# Variants of a nanobody designed against a HicB-like antitoxin

The target was the HicB-like antitoxin of toxin-antitoxin system domain-containing protein.

Target sequence: MPVKYELIIYWSESDQAFIVEVPELPGCMADGQTYVEAVTNAEIIIREWIETAQELGRDIPTPKGRLIYA

Starting nanobody (VHH), numbered sequentially along the chain: QVQLVESGGGLVQAGGSLRLSCAASGFTDGTYYRAWFRRAPGKEREFVAAINVLFGDTFYTDSVKGRFTISRDHAKNTVSLQMNSLRPEDTAVYYCAAARSLFDSGDERVFKYWGQGTRVTVSA

In silico complex, binder last:
Amino acid sequence: MPVKYELIIYWSESDQAFIVEVPELPGCMADGQTYVEAVTNAEIIIREWIETAQELGRDIPTPKGRLIYA
Amino acid sequence: QVQLVESGGGLVQAGGSLRLSCAASGFTDGTYYRAWFRRAPGKEREFVAAINVLFGDTFYTDSVKGRFTISRDHAKNTVSLQMNSLRPEDTAVYYCAAARSLFDSGDERVFKYWGQGTRVTVSA
């Protein structure tokens, strides 16, 4: 299942890593030492978020596409 | 494969203090939430405190607010629980737990990794 949520990626000096935040999925985040690594990790983390939410009967937000309004 | 090992449990008198530690070992795996749960004799395991180890956000159950402090040490990959003003009702086995992405303090099913627990006994 393809992941369609918006990703916000930036370098964190305090963590010495690229951070991926997933604004549409509360608490969902990932990190890596390169852009590619961070995004790869984010895809894994998002799938786990969704799987856990399904197991627990939680609402799963519908991807909204571009979130420039945030 | 994250392994969590608790330490610091023991016997303490009411009003006393203890500091629990949870060491995580294994490769970096993206487990961003660390938590403490506890199980008192004859009761279900309950949430005590949690921290997001990347951003530092903390969460506490109401009965421990102001008495317990959860903190992190990035360099040692450890999370600690400072327990002050201990009461007999804090007597329990305390478990360290970790979650990767979905966090809910009220639902332990989101935590996929657990330590074996450390005993804390608070005598009157």

All structures and binding effects described here were computed rather than measured.

## L102I

The predicted verdict on L102I was an equivalent binder, so the starting design remained the running best. In CDR3, leucine had rested against the target's helical W49, T52 and A53, whereas isoleucine only grazed target P26 and G27. Binder F103 gained packing on target R58, which may have offset the loss.

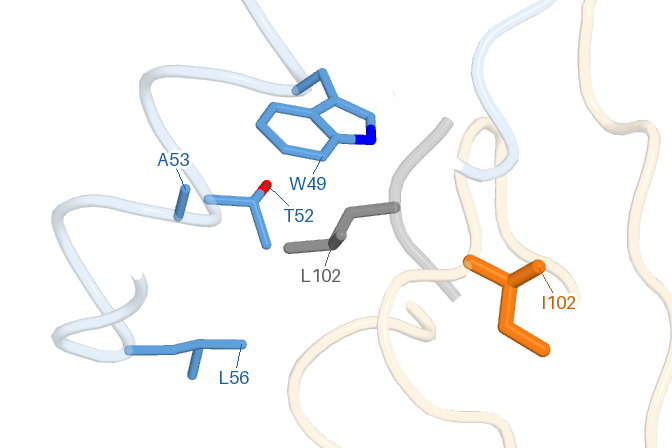
L102I, with the old side chain in gray, the new one in orange and target W49, T52, A53 and L56 in blue. Only one of the repeated predictions is pictured each time, with dashes for its possible hydrogen bonds; the discussion ignores those that don't recur across predictions.

## F55L and S105D

The F55L/S105D candidate was expected to bind more avidly than the running best, and both changes were carried forward. In CDR2, residue 55 kept target M29 but exchanged target E21 for I19, a more natural partner for a hydrophobic side chain. In CDR3, D105 formed a salt bridge with target R58, where serine had lacked a steady partner. Neighbouring contacts also shifted, and the pairing left each change's share unresolved.

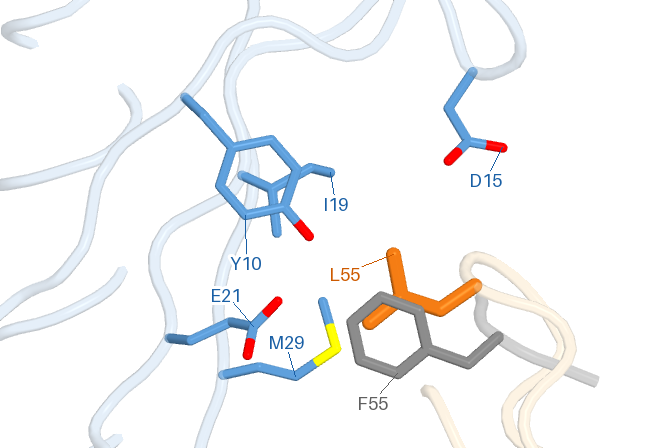
F55L beside target Y10, D15, I19, E21 and M29.

## D104E

When D104E was put into the binder, predicted affinity held, and the change was not retained. The longer glutamate lost aspartate's salt bridge and merely brushed target R58. Binder V110 gained target T52 while binder L54 lost target I19, so gains and losses may have roughly balanced.

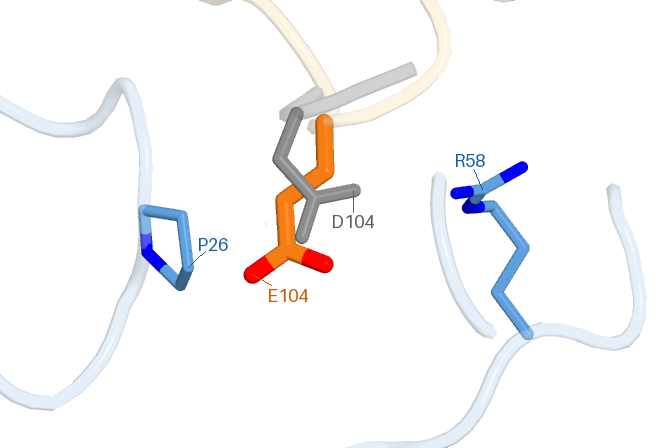
D104E with target P26 and R58.

## Y32W

Variant Y32W behaved in the model as a compromised binder. The CDR1 tyrosine had lain across the target strand at M29, A30 and D31, reached target I45, and hydrogen-bonded to both the backbone and side chain of D31. Tryptophan kept only the packing on M29 and D31, suggesting that a larger ring could not replace those bonds.

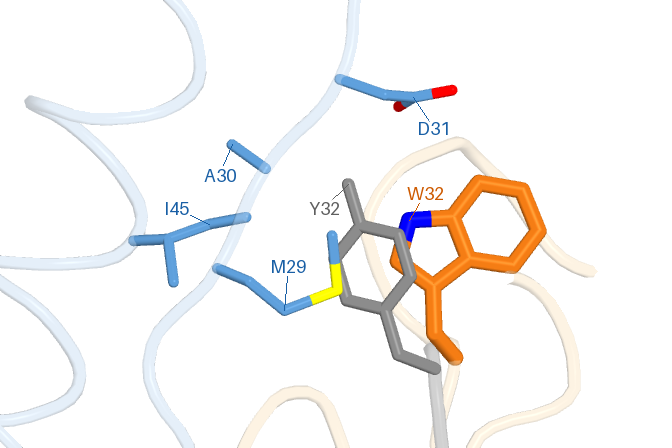
Y32W against target M29, A30, D31 and I45.

## T31I

T31I strengthened predicted binding and joined the running best. Neither threonine nor isoleucine at this CDR1 position touched the target consistently, so the contacts did not explain the gain.

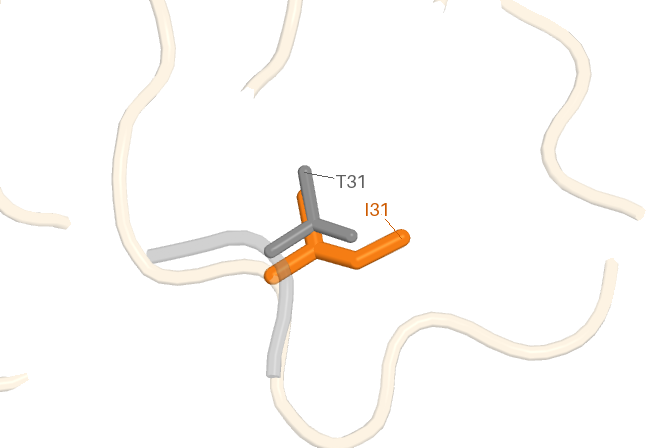
T31I, with no target residue near enough to be drawn.

## R100M and S101R

For R100M with S101R, the computed verdict was an impaired binder. Methionine still lay against E48 of the target helix but could not keep arginine's salt bridge. Binder R101, replacing a loosely engaged serine, formed its own bridge to E48, packed against target W49 and T52, and hydrogen-bonded to T52. Moving the charge along CDR3 was apparently a poor exchange, although neither change could be blamed individually.

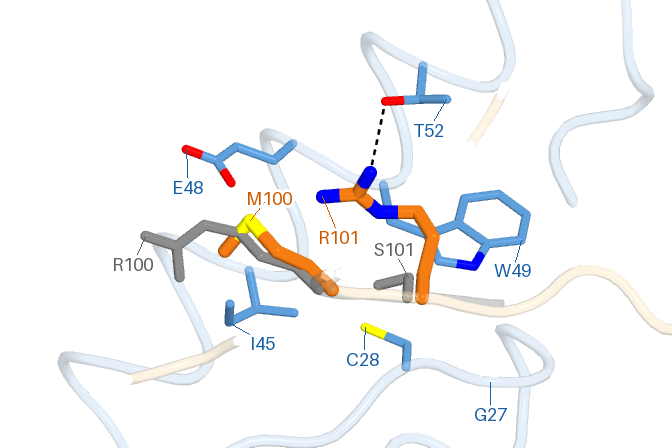
R100M and S101R near target I45, E48, W49 and T52.

## Y32N

The Y32N candidate was predicted to bind far less avidly than the running best. Tyrosine had covered target M29, A30 and D31 and hydrogen-bonded to D31, but with asparagine the binder could not be placed reliably. A small polar side chain probably lacked the necessary reach and surface.

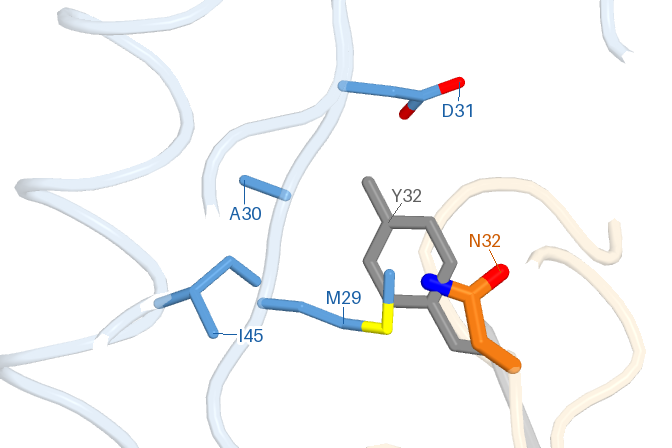
Y32N with target M29, A30, D31 and I45.

## Y32K and N52W

When Y32K and N52W were introduced together, modelled affinity fell. Lysine replaced tyrosine's packing and hydrogen bonds with a salt bridge to target D31. In CDR2, tryptophan settled against target G27 and M29, where asparagine had only skimmed M29. Binder K112 gained a bridge to target E55, but binder L55 and F103 lost target I19 and L56, respectively. The new contacts seemingly failed to repay these losses.

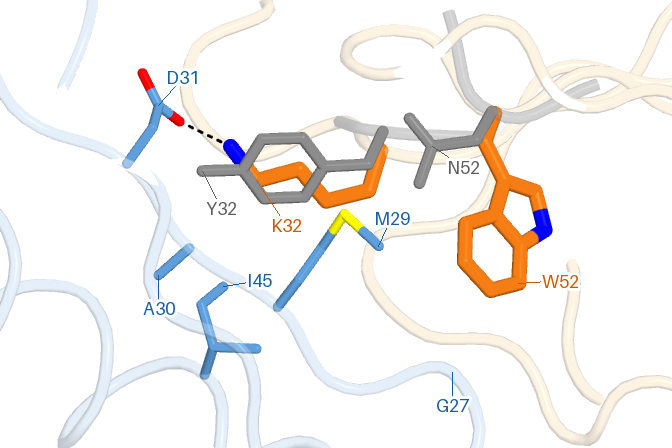
Y32K and N52W beside target G27, M29, A30, D31 and I45.

## G30Q

Variant G30Q was modelled as equivalent to the running best and was not kept. Glycine in CDR1 had scarcely reached target I45, while glutamine packed against and hydrogen-bonded to target N41. That bond may only have repaid the cost of ordering and desolvating a flexible side chain.

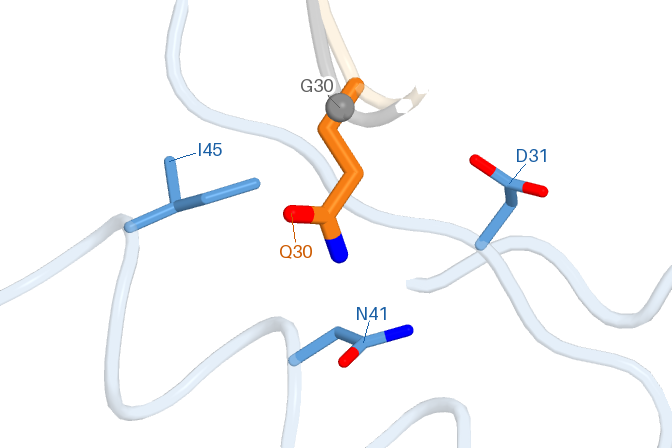
G30Q near target D31, N41 and I45.

## Y32K and L54F

Together, Y32K and L54F greatly weakened predicted binding. Binder Y32 had engaged the target strand, and binder L54 had contacted target D15, I19 and D31. No dependable bound structure emerged for the candidate, so neither its new contacts nor the separate effect of L54F could be established.

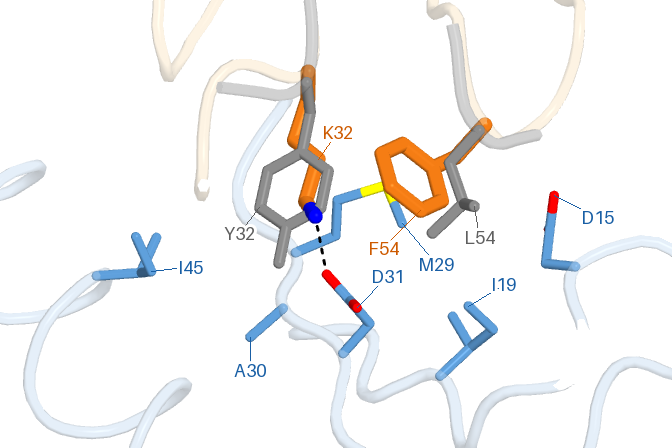
Y32K and L54F among target D15, I19, M29, A30, D31 and I45.

## Y32F

The predicted verdict on Y32F was a severely impaired binder. Phenylalanine preserved the packing on target M29, A30 and D31 but lost the hydrogen bonds to D31, and binder L55 slipped from target I19. Because only the hydroxyl had been removed, this pointed to its bonding as central to tyrosine's value. The contacts did not explain why tryptophan had cost less.

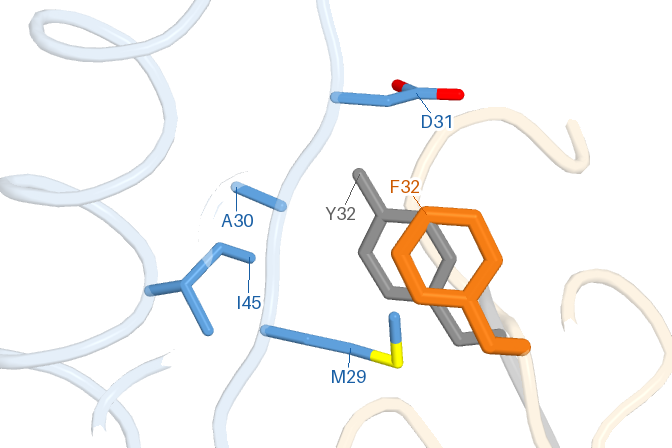
Y32F against target M29, A30, D31 and I45.

## N52Y

The N52Y candidate was expected to bind less avidly than the running best. Asparagine had lightly touched target M29, whereas tyrosine found no stable partner. Binder L55 lost M29 while gaining a backbone hydrogen bond to target D15, and binder Y32 gained target I45. As with the candidate containing N52W, added bulk may have disturbed the seating of CDR2.

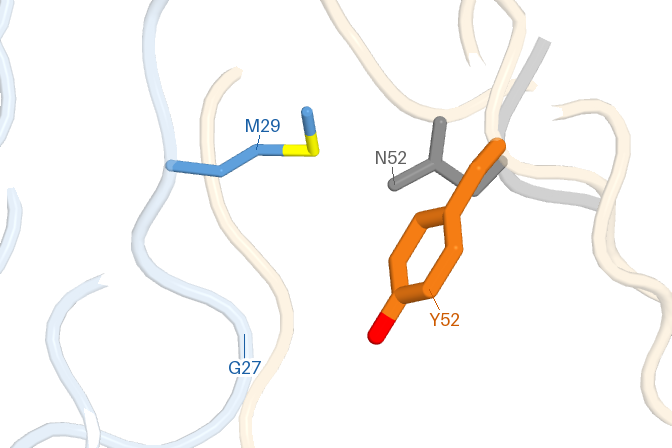
N52Y beside target G27 and M29.

## S101I

When S101I was put into the binder, predicted affinity rose sharply, and this candidate became the running best. Serine had made only glancing contact with target G27, C28, I45 and W49. Isoleucine packed against I45, W49 and T52 of the target helix, plausibly filling a largely hydrophobic site that serine had left open. Binder Y32 also reached I45, and binder L102 formed a backbone-to-backbone hydrogen bond with target G27.

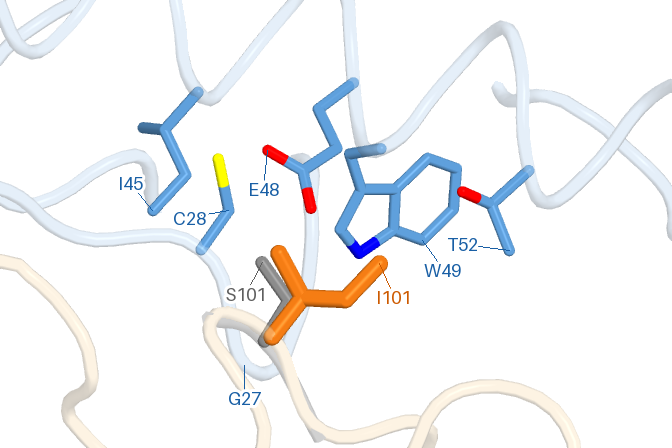
S101I among target G27, C28, I45, E48, W49 and T52.

## I101W

Variant I101W behaved as a compromised binder in the predictions. Tryptophan kept isoleucine's partners and added target E48, but binder R100 lost its packing on E48, binder L55 lost target I19, and binder L102 lost its bond to target G27. The large ring probably gained contact at its neighbours' expense.

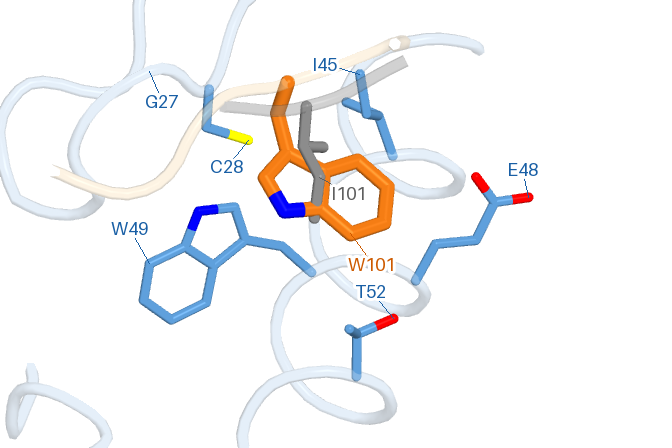
I101W among target G27, C28, I45, E48, W49 and T52.

## Y33R

Y33R greatly weakened computed binding. Arginine kept this CDR1 position's hydrogen bond to the backbone of target G27 but lost the packing there. Binder Y32 and I101 both lost target I45, and binder L102 lost its bond to G27, suggesting that the ring had helped seat both CDR1 and CDR3.

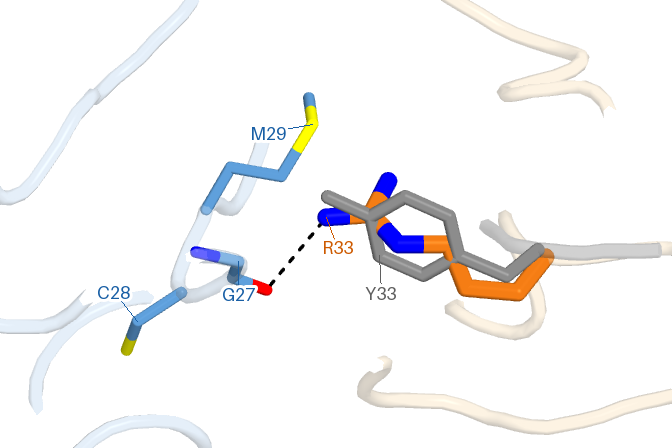
Y33R beside target G27, C28 and M29.

## D105Y

For D105Y, the modelled verdict was an impaired binder. Tyrosine gave up the salt bridge and hardly met target R58, and binder D107 lost its bridge as well. Binder I101 and F103 lost target I45 and L56, respectively, although binder V110 gained target T52. Negative charge at position 105 thus appeared to help hold CDR3 against the target.

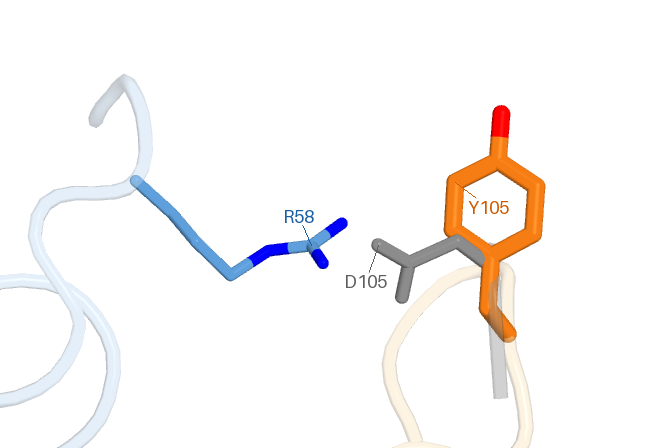
D105Y with target R58.

## The combined changes: T31I, F55L, S101I and S105D

The best design overall carried T31I, F55L, S101I and S105D. It was predicted to bind far better than the starting design, and its interface was modelled with confidence.

Final sequence: QVQLVESGGGLVQAGGSLRLSCAASGFTDGIYYRAWFRRAPGKEREFVAAINVLLGDTFYTDSVKGRFTISRDHAKNTVSLQMNSLRPEDTAVYYCAAARILFDDGDERVFKYWGQGTRVTVSA

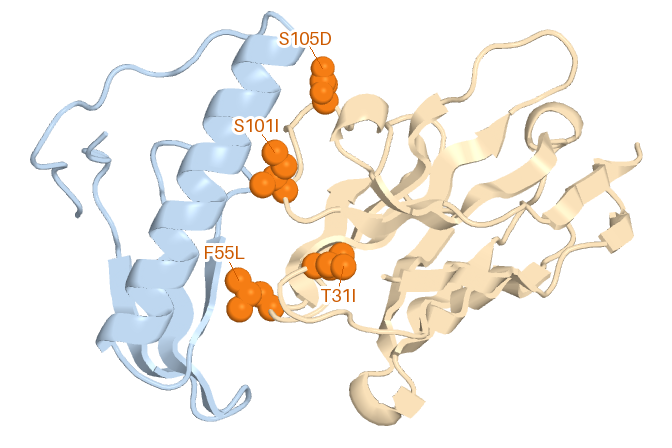
The whole final complex, with the target in pale blue, the binder in pale orange and the side chains that differ from the start as orange spheres.

Along the target's G27–D31 stretch, the predictions favored tyrosines at binder positions 32 and 33, the first hydrogen-bonding to D31 and the second lying against G27. Leucines at binder positions 54 and 55 covered target D15, I19, M29 and D31.

Against the target helix, they favored a medium-sized hydrophobic residue, isoleucine, at binder position 101. Beside it, binder R100 paired with target E48, the backbone of binder L102 bonded to target G27, and binder F103, which was never varied, covered target W49, T52, A53 and L56. Target R58 was met by aspartates at binder positions 104, 105 and 107, with the clearest support for 105.

The predictions disfavored replacing either binder tyrosine, placing large aromatics at binder positions 52 or 101, shifting the arginine from 100 to 101, and trading the acid at 105 for tyrosine. Overall, they favored side chains that fitted their own site while preserving their neighbours' contacts.